# Tuning an antibody Fv against putative redox-active disulfide protein 2

An aspartate, set in a loop between two leucines, is the most distinctive residue of this site on putative redox-active disulfide protein 2 from Oscillospiraceae. Every structure and outcome described here is a model's prediction, plausible but unverified by experiment.

Target sequence (possibly one domain of the protein): MALFGFGKKNGEEKPACTCSCGCGCEPSAVPSDLGPITKVRVLGSGCKNCHTLLESTQEAVRTLDLPVQVEYVTDMQEIMASGAMMMPALEINGRIASGGRVLKASQVVKLLEDWGR

Starting Fv: VH: EVQLQESGPSLVKPSQTLSLTCSVTGDSTPRRYLSWIRKFPGNKLEYMGYIMYGGWPFYHPSLKSRISITRDTSKNQYYLQLNSVTTEDTATYYCASPGPRVWGAGTTVTVSS VL: DIVLTQSPATLSVTPGDSVSLSCRASQSVDDHVHWYQQKSHESPRLLIKYASELLSGIPSRFSGSGSGTDFTLSINSVETEDFGMYFCQQRYNPPITFGGGTKLEIK

A model of the two together, with the target as the first chain:
Amino acid sequence: MALFGFGKKNGEEKPACTCSCGCGCEPSAVPSDLGPITKVRVLGSGCKNCHTLLESTQEAVRTLDLPVQVEYVTDMQEIMASGAMMMPALEINGRIASGGRVLKASQVVKLLEDWGR
Amino acid sequence: EVQLQESGPSLVKPSQTLSLTCSVTGDSTPRRYLSWIRKFPGNKLEYMGYIMYGGWPFYHPSLKSRISITRDTSKNQYYLQLNSVTTEDTATYYCASPGPRVWGAGTTVTVSS
Amino acid sequence: DIVLTQSPATLSVTPGDSVSLSCRASQSVDDHVHWYQQKSHESPRLLIKYASELLSGIPSRFSGSGSGTDFTLSINSVETEDFGMYFCQQRYNPPITFGGGTKLEIK
């Protein structure tokens, strides 16, 4: 074990974050997926809570008048590939922004406004 | 109610940088993002870009190499810079927010020797 | 880029006439079309958002319709204060684009 095992003689179970303490964890180097919002998806199996999150998200996008469409993803293979741990999930620019929660439109608005930090 | 006011030079020489400020005042209506839009002689409108509250701008691709949209949240001001201007950049410049329901009065900028 | 084509370029009418202004998109934009009015020496004013949602304070003689690629702004019984430029805008995909405008003028 590399680098990884010293503190482990115990407890080196940290996943290698590219894997030393400076290892590309600088936020400013994150790809442009943290830039302006270009993709918004709601991931869910079609349940009532999933539809509620979809509606809240659509309302939020229209409130902000963002030039994006909200995609509703129900294909389980695609949902699992997204890395969503719990449904319904909200994905912005390929990143999971919320999982397992049904947000109100006002909460989604705040999430979208703060995006790209 | 929200009010927007553009300010900056009315005359800029070719190859210089055009710098404009949008000052936002009025009620505490939330601002989600601020847009810059210009109107050319002949009534053609161009959406130049916008900046979200998080500070990331989105630019029209044709302007990407020479445009900058920034803000100062402490002054509630938004800024447009357009580098290397030519006479084709002569236009009335507007800031607008959000979903552009509210537009500033506009400022006419002439690019001329 | 999504191109919006407005027609006619100029529409000459007498107050009291009813008119329709056309905006056609080069690809589907669902209902993501806004309509603006700009009178001489004024800033643009948003009339309708999302093809058909009339903004508060806009006279009910204005209405919008359409979806996909074909959109219409209608004015029932044009009044003298309605003369000016009308622009459509799509916000479906960046870059956000405007149509070339229709000038509504007195005959």
């Amino acid at each position: 074990m590399a680098l990884f095992g010293f503190g482990k003689k115990n407890g080196e179970e940290k996943p290698a974050c590219t894997c030393s303490c400076g290892c590309g964890c600088e936020p400013s180097a994150v790809p442009s997926d943290l830039g302006p919002i270009t993709k918004v998806r709601v991931l869910g199996s079609g349940c009532k809570n999933c539809h509620t999150l979809l509606e809240s998200t659509q309302e939020a996008v229209r409130t902000l008048d963002l030039p994006v469409q909200v995609e509703y993803v129900t294909d389980m293979q695609e949902i699992m590939a997204s890395g969503a741990m719990m449904m319904p999930a909200l994905e912005i620019n390929g990143r999971i922004a919320s999982g397992g929660r049904v947000l109100k439109a006002s909460q989604v608005v705040k999430l979208l406004e703060d995006w790209g930090r | 109610e929200v009010q927007l006011q553009e300010s900056g030079p009315s005359l800029v020489k070719p190859s210089q940088t055009l710098s404009l400020t949008c000052s936002v005042t009025g009620d505490s209506t939330p601002r989600r993002y601020l847009s810059w839009i210009r109107k050319f002689p002949g009534n053609k409108l161009e959406y130049m870009g916008y900046i979200m509250y998080g500070g990331w701008p989105f630019y029209h691709p044709s302007l990407k190499s020479r445009i900058s949209i920034t803000r100062d949240t402490s002054k509630n001001q938004y800024y447009l810079q357009l580098n290397s201007v030519t006479t084709e950049d002569t236009a009335t410049y507007y800031c607008a927010s959000p979903g552009p329901r509210v537009w500033g009065a506009g400022t006419t900028v002439t690019v001329s020797s | 880029d999504i191109v919006l084509t407005q027609s006619p370029a100029t529409l000459s009418v007498t107050p009291g006439d009813s008119v329709s202004l056309s905006c056609r998109a080069s690809q589907s934009v669902d209902d993501h079309v806004h309509w603006y009015q700009q009178k001489s020496h004024e800033s643009p004013r948003l009339l309708i958002k999302y093809a058909s949602e009339l903004l508060s304070g806009i006279p009910s003689r204005f209405s919008g319709s359409g979806s996909g690629t074909d959109f219409t702004l209608s004015i029932n019984s044009v009044e003298t204060e309605d003369f000016g430029m009308y622009f459509c805008q799509q916000r479906y995909n960046p870059p956000i684009t405007f149509g070339g405008g229709t000038k509504l003028e007195i005959k």

Numbering is sequential along each chain. Antibody residues are marked VH or VL, and unmarked residues belong to the target.

The aspartate is Asp65, initially held by VL His34, Tyr50 and Arg91. Nearby, Leu64, Leu66 and Pro67 offer a nonpolar surface, while Arg62 forms salt bridges with VL Asp31 and Glu53. Each mutant is built on, and compared with, the current lead, which begins as the starting Fv.

## VH G99V + VL P94A

VH G99V + VL P94A is computed to be favorable. In CDR-H3, VH Gly99 only grazes Asp65, whereas valine rests against Leu64. VL Ala94 gives up most of the proline's contact with Pro67. The Fv resettles, bringing VH Tyr53 onto Leu64 and VH Arg31 near Arg117, while VH Tyr33 and VL His34 lose hydrogen bonds to Asp65. Covering the leucine may outweigh these losses. Both replacements enter the current lead.

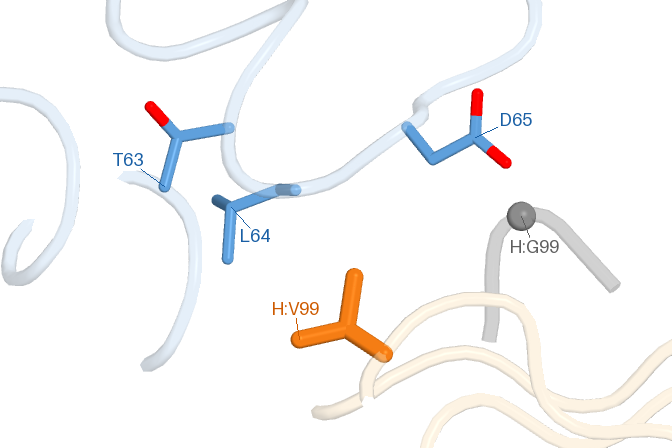
VH G99V beside Thr63, Leu64 and Asp65, with the old side chain gray, the new one orange and target residues blue. Only one of the repeated predictions is pictured each time, with dashes for its possible hydrogen bonds; the text counts only contacts that most of the models share.

## VL Y92A

For VL Y92A in CDR-L3, the predicted effect is strongly positive. The tyrosine lies against Gln69; alanine keeps that contact and adds a backbone-to-backbone hydrogen bond. VL Arg91 pairs similarly with Val68, and VL Tyr50 gains a hydrogen bond to Asp65. Removing the ring probably lets the two main chains approach each other. This mutant becomes the current lead.

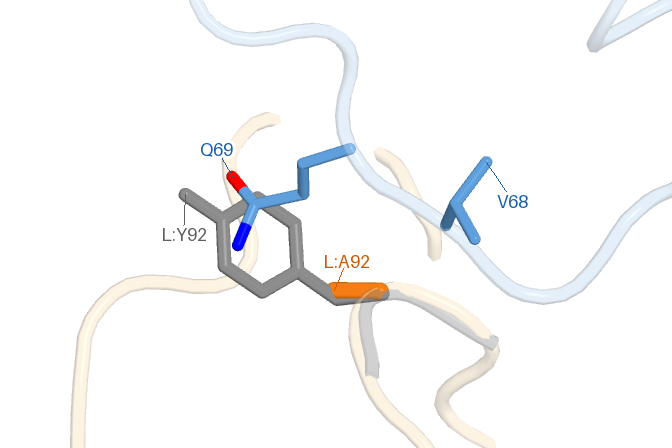
VL Y92A with Val68 and Gln69.

## VH Y33F + VL Y50N

VH Y33F + VL Y50N is computed to be highly unfavorable. VH Phe33 keeps the tyrosine's contact with Leu66 and adds Leu64. VL Asn50 hydrogen-bonds to Arg62 but loses the bond to Asp65. As the Fv moves, VH Met52 leaves Pro36 and Pro67, and VL Arg91 approaches the like-charged Arg62. Either replacement could be responsible.

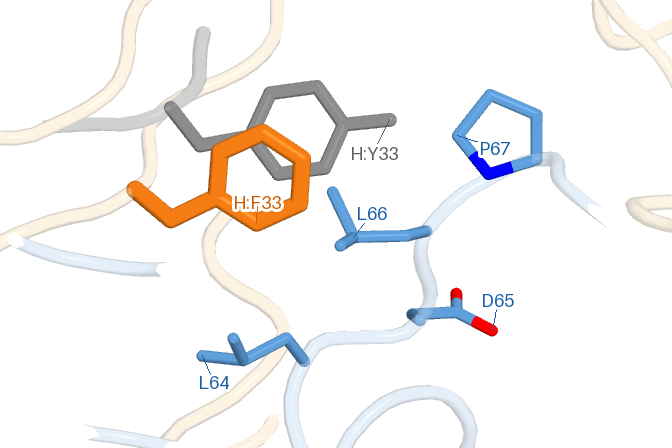
VH Y33F with Leu64, Asp65, Leu66 and Pro67.

## VH G54T + VL I96R

The predicted effect of VH G54T + VL I96R is strongly negative. In the current lead, VH Gly54 skims the target's C-terminal residues and VL Ile96 sits against Pro67. The mutant cannot be placed reliably, so its contacts are unknown. Crowding near the C-terminus and a charge on a nonpolar patch are both possible causes.

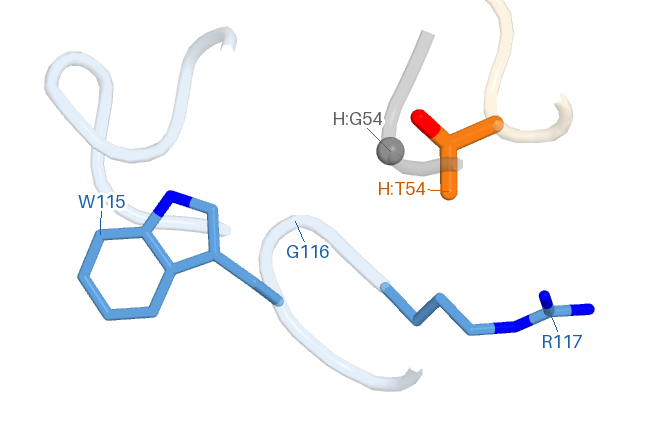
VH G54T near Trp115, Gly116 and Arg117.

## VH F58Y + VH V99L + VL Y50R

Together, VH F58Y + VH V99L + VL Y50R are computed to be very unfavorable. The original side chains touch Gly5, Pro36 and Thr38 (VH Phe58), Leu64 (VH Val99), and Arg62 and Asp65 (VL Tyr50). No dependable binding mode emerges. An arginine facing Arg62 might be repelled, but the replacements cannot be judged separately.

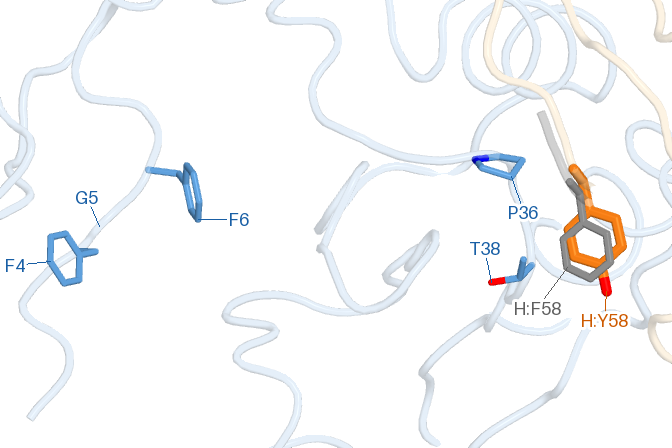
VH F58Y with Gly5, Pro36, Thr38 and nearby residues.

## VL D31S + VL Y50T

With VL D31S + VL Y50T, the predicted effect is sharply negative. Both positions face Arg62. Serine lacks the charge behind the aspartate's salt bridge, and threonine is much shorter than the tyrosine that also reaches Asp65. The modelled complex is too uncertain to confirm either explanation.

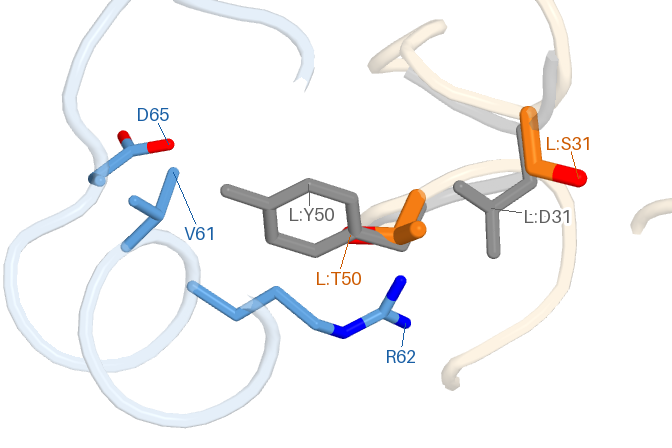
VL D31S + VL Y50T with Val61, Arg62 and Asp65.

## VH G54V

On its own, VH G54V is computed to be strongly unfavorable. Valine presses against Arg117, which glycine only brushes, and the Fv is displaced. Despite some new contacts, VH Met52 loses Pro67 and VH Tyr53 loses Leu64. This spot in CDR-H2 may need glycine's small size or backbone freedom.

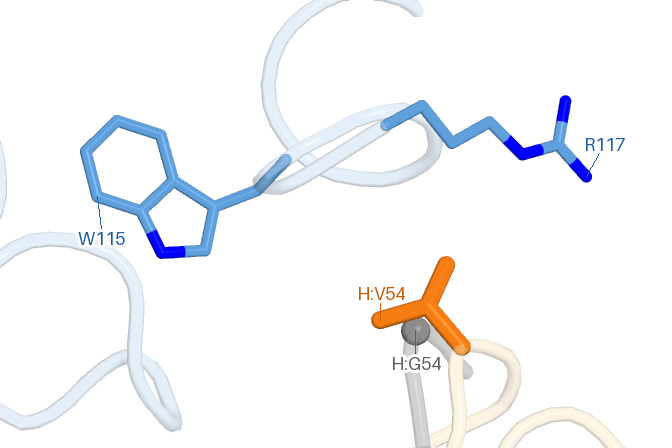
VH G54V beside Trp115 and Arg117.

## VH Y53R + VH G54Y

VH Y53R + VH G54Y has a negative predicted effect. VH Tyr54 reaches Asp114 and hydrogen-bonds to Arg117, but VH Arg53 abandons the tyrosine's contact with Leu64 and hardly meets Glu113. The Fv repositions, and VH Met52 leaves Pro36 and Pro67. The new polar contacts apparently fail to repay the lost nonpolar ones.

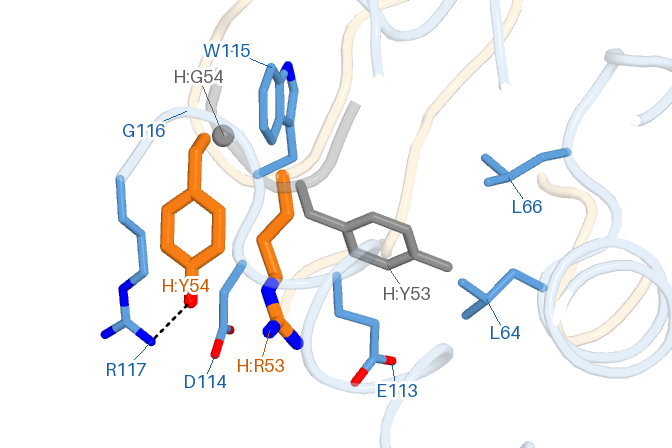
VH Y53R + VH G54Y with Leu64, Leu66 and Glu113 through Arg117.

## VH R31I + VH F58Y + VL R91S

The combination VH R31I + VH F58Y + VL R91S is computed to be highly unfavorable. VH Ile31 removes a like-charge pairing with Arg117 but finds no lasting partner. VH Tyr58 keeps Pro36 and Thr38. VL Ser91 retains Pro67 and Val68, yet loses arginine's salt bridge and hydrogen bond to Asp65. That loss is a plausible cause, though it is not isolated and the Fv also shifts.

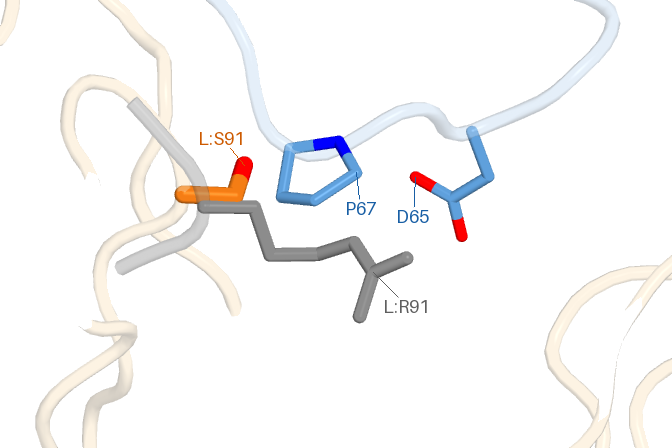
VL R91S with Asp65 and Pro67.

## VH Y50T

For VH Y50T, the predicted effect is strongly negative. This CDR-H2 tyrosine lies against Pro67, while threonine makes no stable target contact. With the Fv realigned, VH Met52 also leaves Pro67, and VL Tyr50 loses its bond to Asp65. Aromatic rings stack well on proline, and this one may steady the surrounding interface.

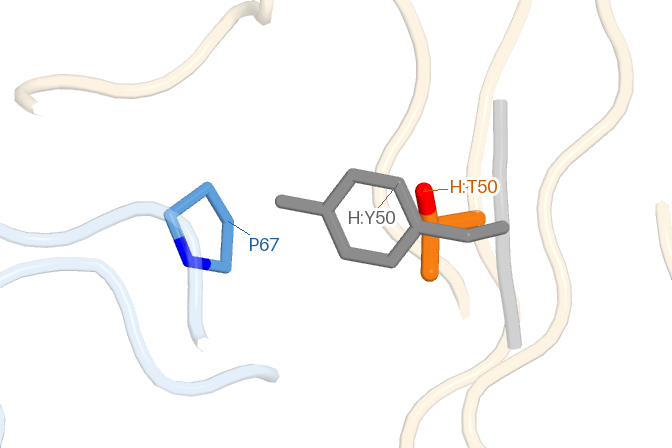
VH Y50T beside Pro67.

## VH Y59F + VL I96F

VH Y59F + VL I96F is computed to be very unfavorable. VH Tyr59 touches Gly7 and pairs with the Gly5 backbone, while VL Ile96 meets Pro67. The mutant has no trustworthy placement. A phenyl ring may be too bulky beside Pro67, but the missing VH hydroxyl could also matter.

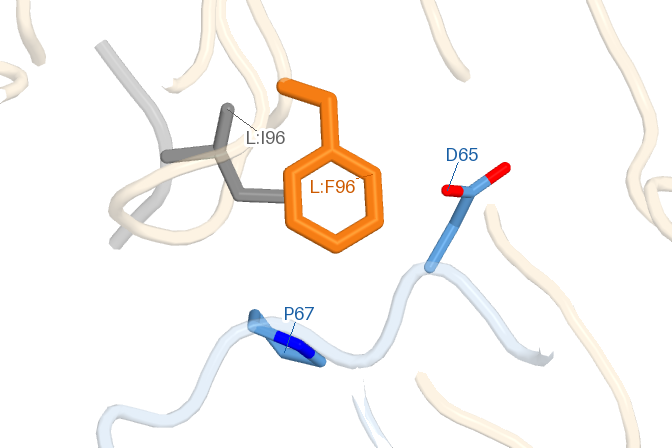
VL I96F with Asp65 and Pro67.

## VH Y33V + VL S28E + VL Y50G

A large negative effect is predicted for VH Y33V + VL S28E + VL Y50G. VH Val33 loses Leu66 and scarcely reaches Leu64. VL Glu28 drops the serine's faint contact with Gln69, and VL Gly50 releases Arg62 and Asp65. Removing both rings probably leaves the central loop poorly supported, and the Fv moves.

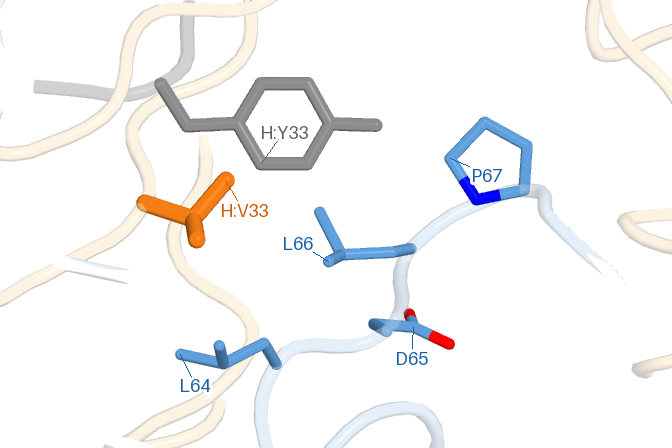
VH Y33V with Leu64, Asp65, Leu66 and Pro67.

## VL A94P

The reversion VL A94P is computed to be roughly neutral. Alanine's marginal contact with Pro67 gives way to proline against Thr38, with some repositioning. This suggests that VH Val99 supplied the first mutant's gain. The current lead keeps alanine.

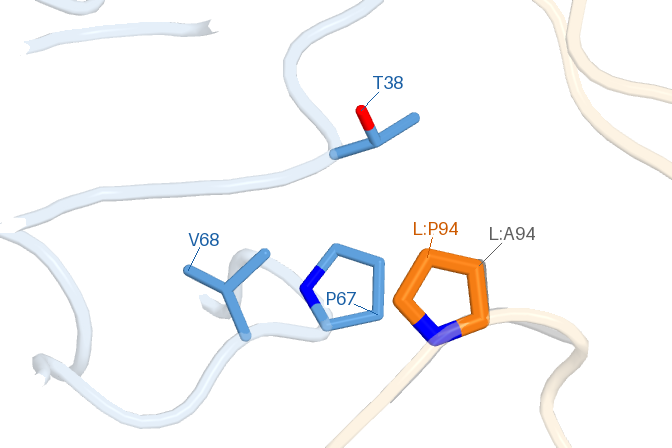
VL A94P with Thr38, Pro67 and Val68.

## VL Y50L

The predicted effect of VL Y50L in CDR-L2 is strongly negative. Leucine still touches Arg62 but cannot hydrogen-bond to Asp65. It also lacks an aromatic face, which generally suits an arginine neighbor. Nonpolar bulk alone seems insufficient here.

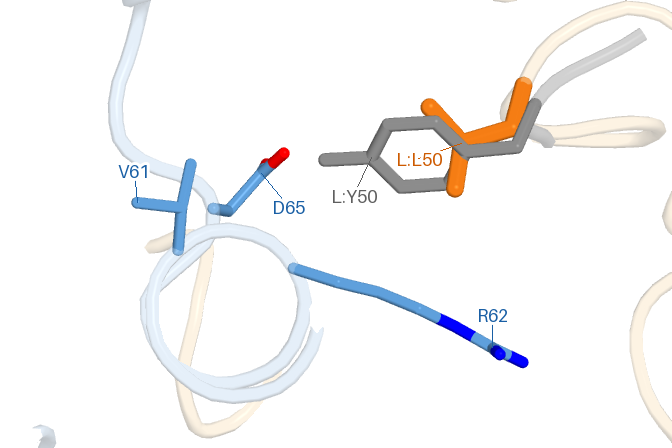
VL Y50L with Val61, Arg62 and Asp65.

## VH F58Y + VH P98N + VL A94P

VH F58Y + VH P98N + VL A94P is computed to be favorable. VH Pro98 merely touches Asp65, whereas asparagine also hydrogen-bonds to it. VH Tyr58 keeps Pro36 and Thr38 but loses Gly5, and VL Pro94 meets Thr38. VH Tyr33 gains contact with Asp65 as VL Tyr50 loses its bond there, so that particular bond appears dispensable. The asparagine is a plausible source of the gain, though it is never tested alone. All three replacements are kept.

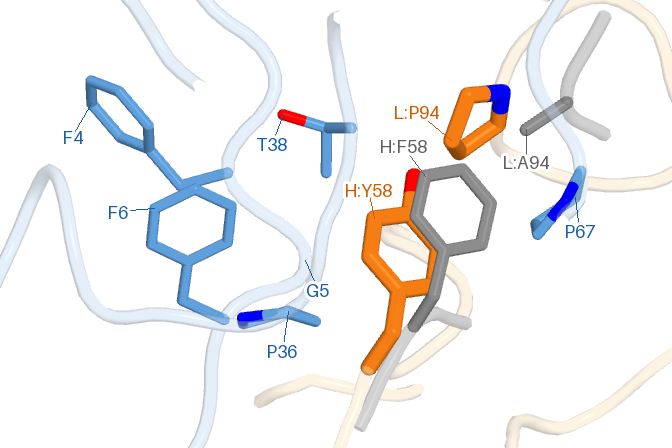
VH F58Y + VL A94P with Gly5, Pro36, Thr38, Pro67 and nearby residues.

## The resulting Fv

This last mutant is the best overall, with a confidently modelled interface and a large predicted improvement over the start. Its net changes are VH F58Y + VH P98N + VH G99V + VL Y92A.

Final Fv: VH: EVQLQESGPSLVKPSQTLSLTCSVTGDSTPRRYLSWIRKFPGNKLEYMGYIMYGGWPYYHPSLKSRISITRDTSKNQYYLQLNSVTTEDTATYYCASNVPRVWGAGTTVTVSS VL: DIVLTQSPATLSVTPGDSVSLSCRASQSVDDHVHWYQQKSHESPRLLIKYASELLSGIPSRFSGSGSGTDFTLSINSVETEDFGMYFCQQRANPPITFGGGTKLEIK

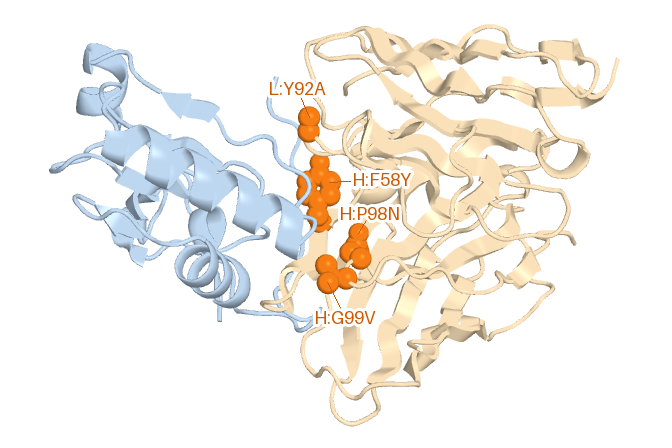
The final complex, with the target pale blue, the Fv pale orange and side chains that differ from the start as orange spheres.

## What this target wants from a binder

The predictions favor surrounding Asp65 with positive charges and hydrogen-bond donors, here VL Arg91, VH Arg101 and VH Asn98. Arg62 is matched by the acidic VL Asp31 and Glu53 and by the ring of VL Tyr50.

The nonpolar stretch calls for nonpolar cover: VH Val99 and Tyr53 at Leu64, VH Tyr33 and Met52 across Leu66 and Pro67, and VH Tyr50 and VL Ile96 at Pro67. VH Trp56 and an aromatic residue at VH 58 extend the interface over Pro36.

Small residues are favored at VH 54, where glycine fares best, and at VL 92, where alanine accompanies backbone pairing with Val68 and Gln69. VL 94 accepts alanine or proline.

The models argue most directly against shrinking VH Tyr50, making VL Tyr50 aliphatic, or placing a branched side chain at VH 54. With less certainty, they also discourage enlarging VL Ile96 or removing the charged partners of Arg62 and Asp65.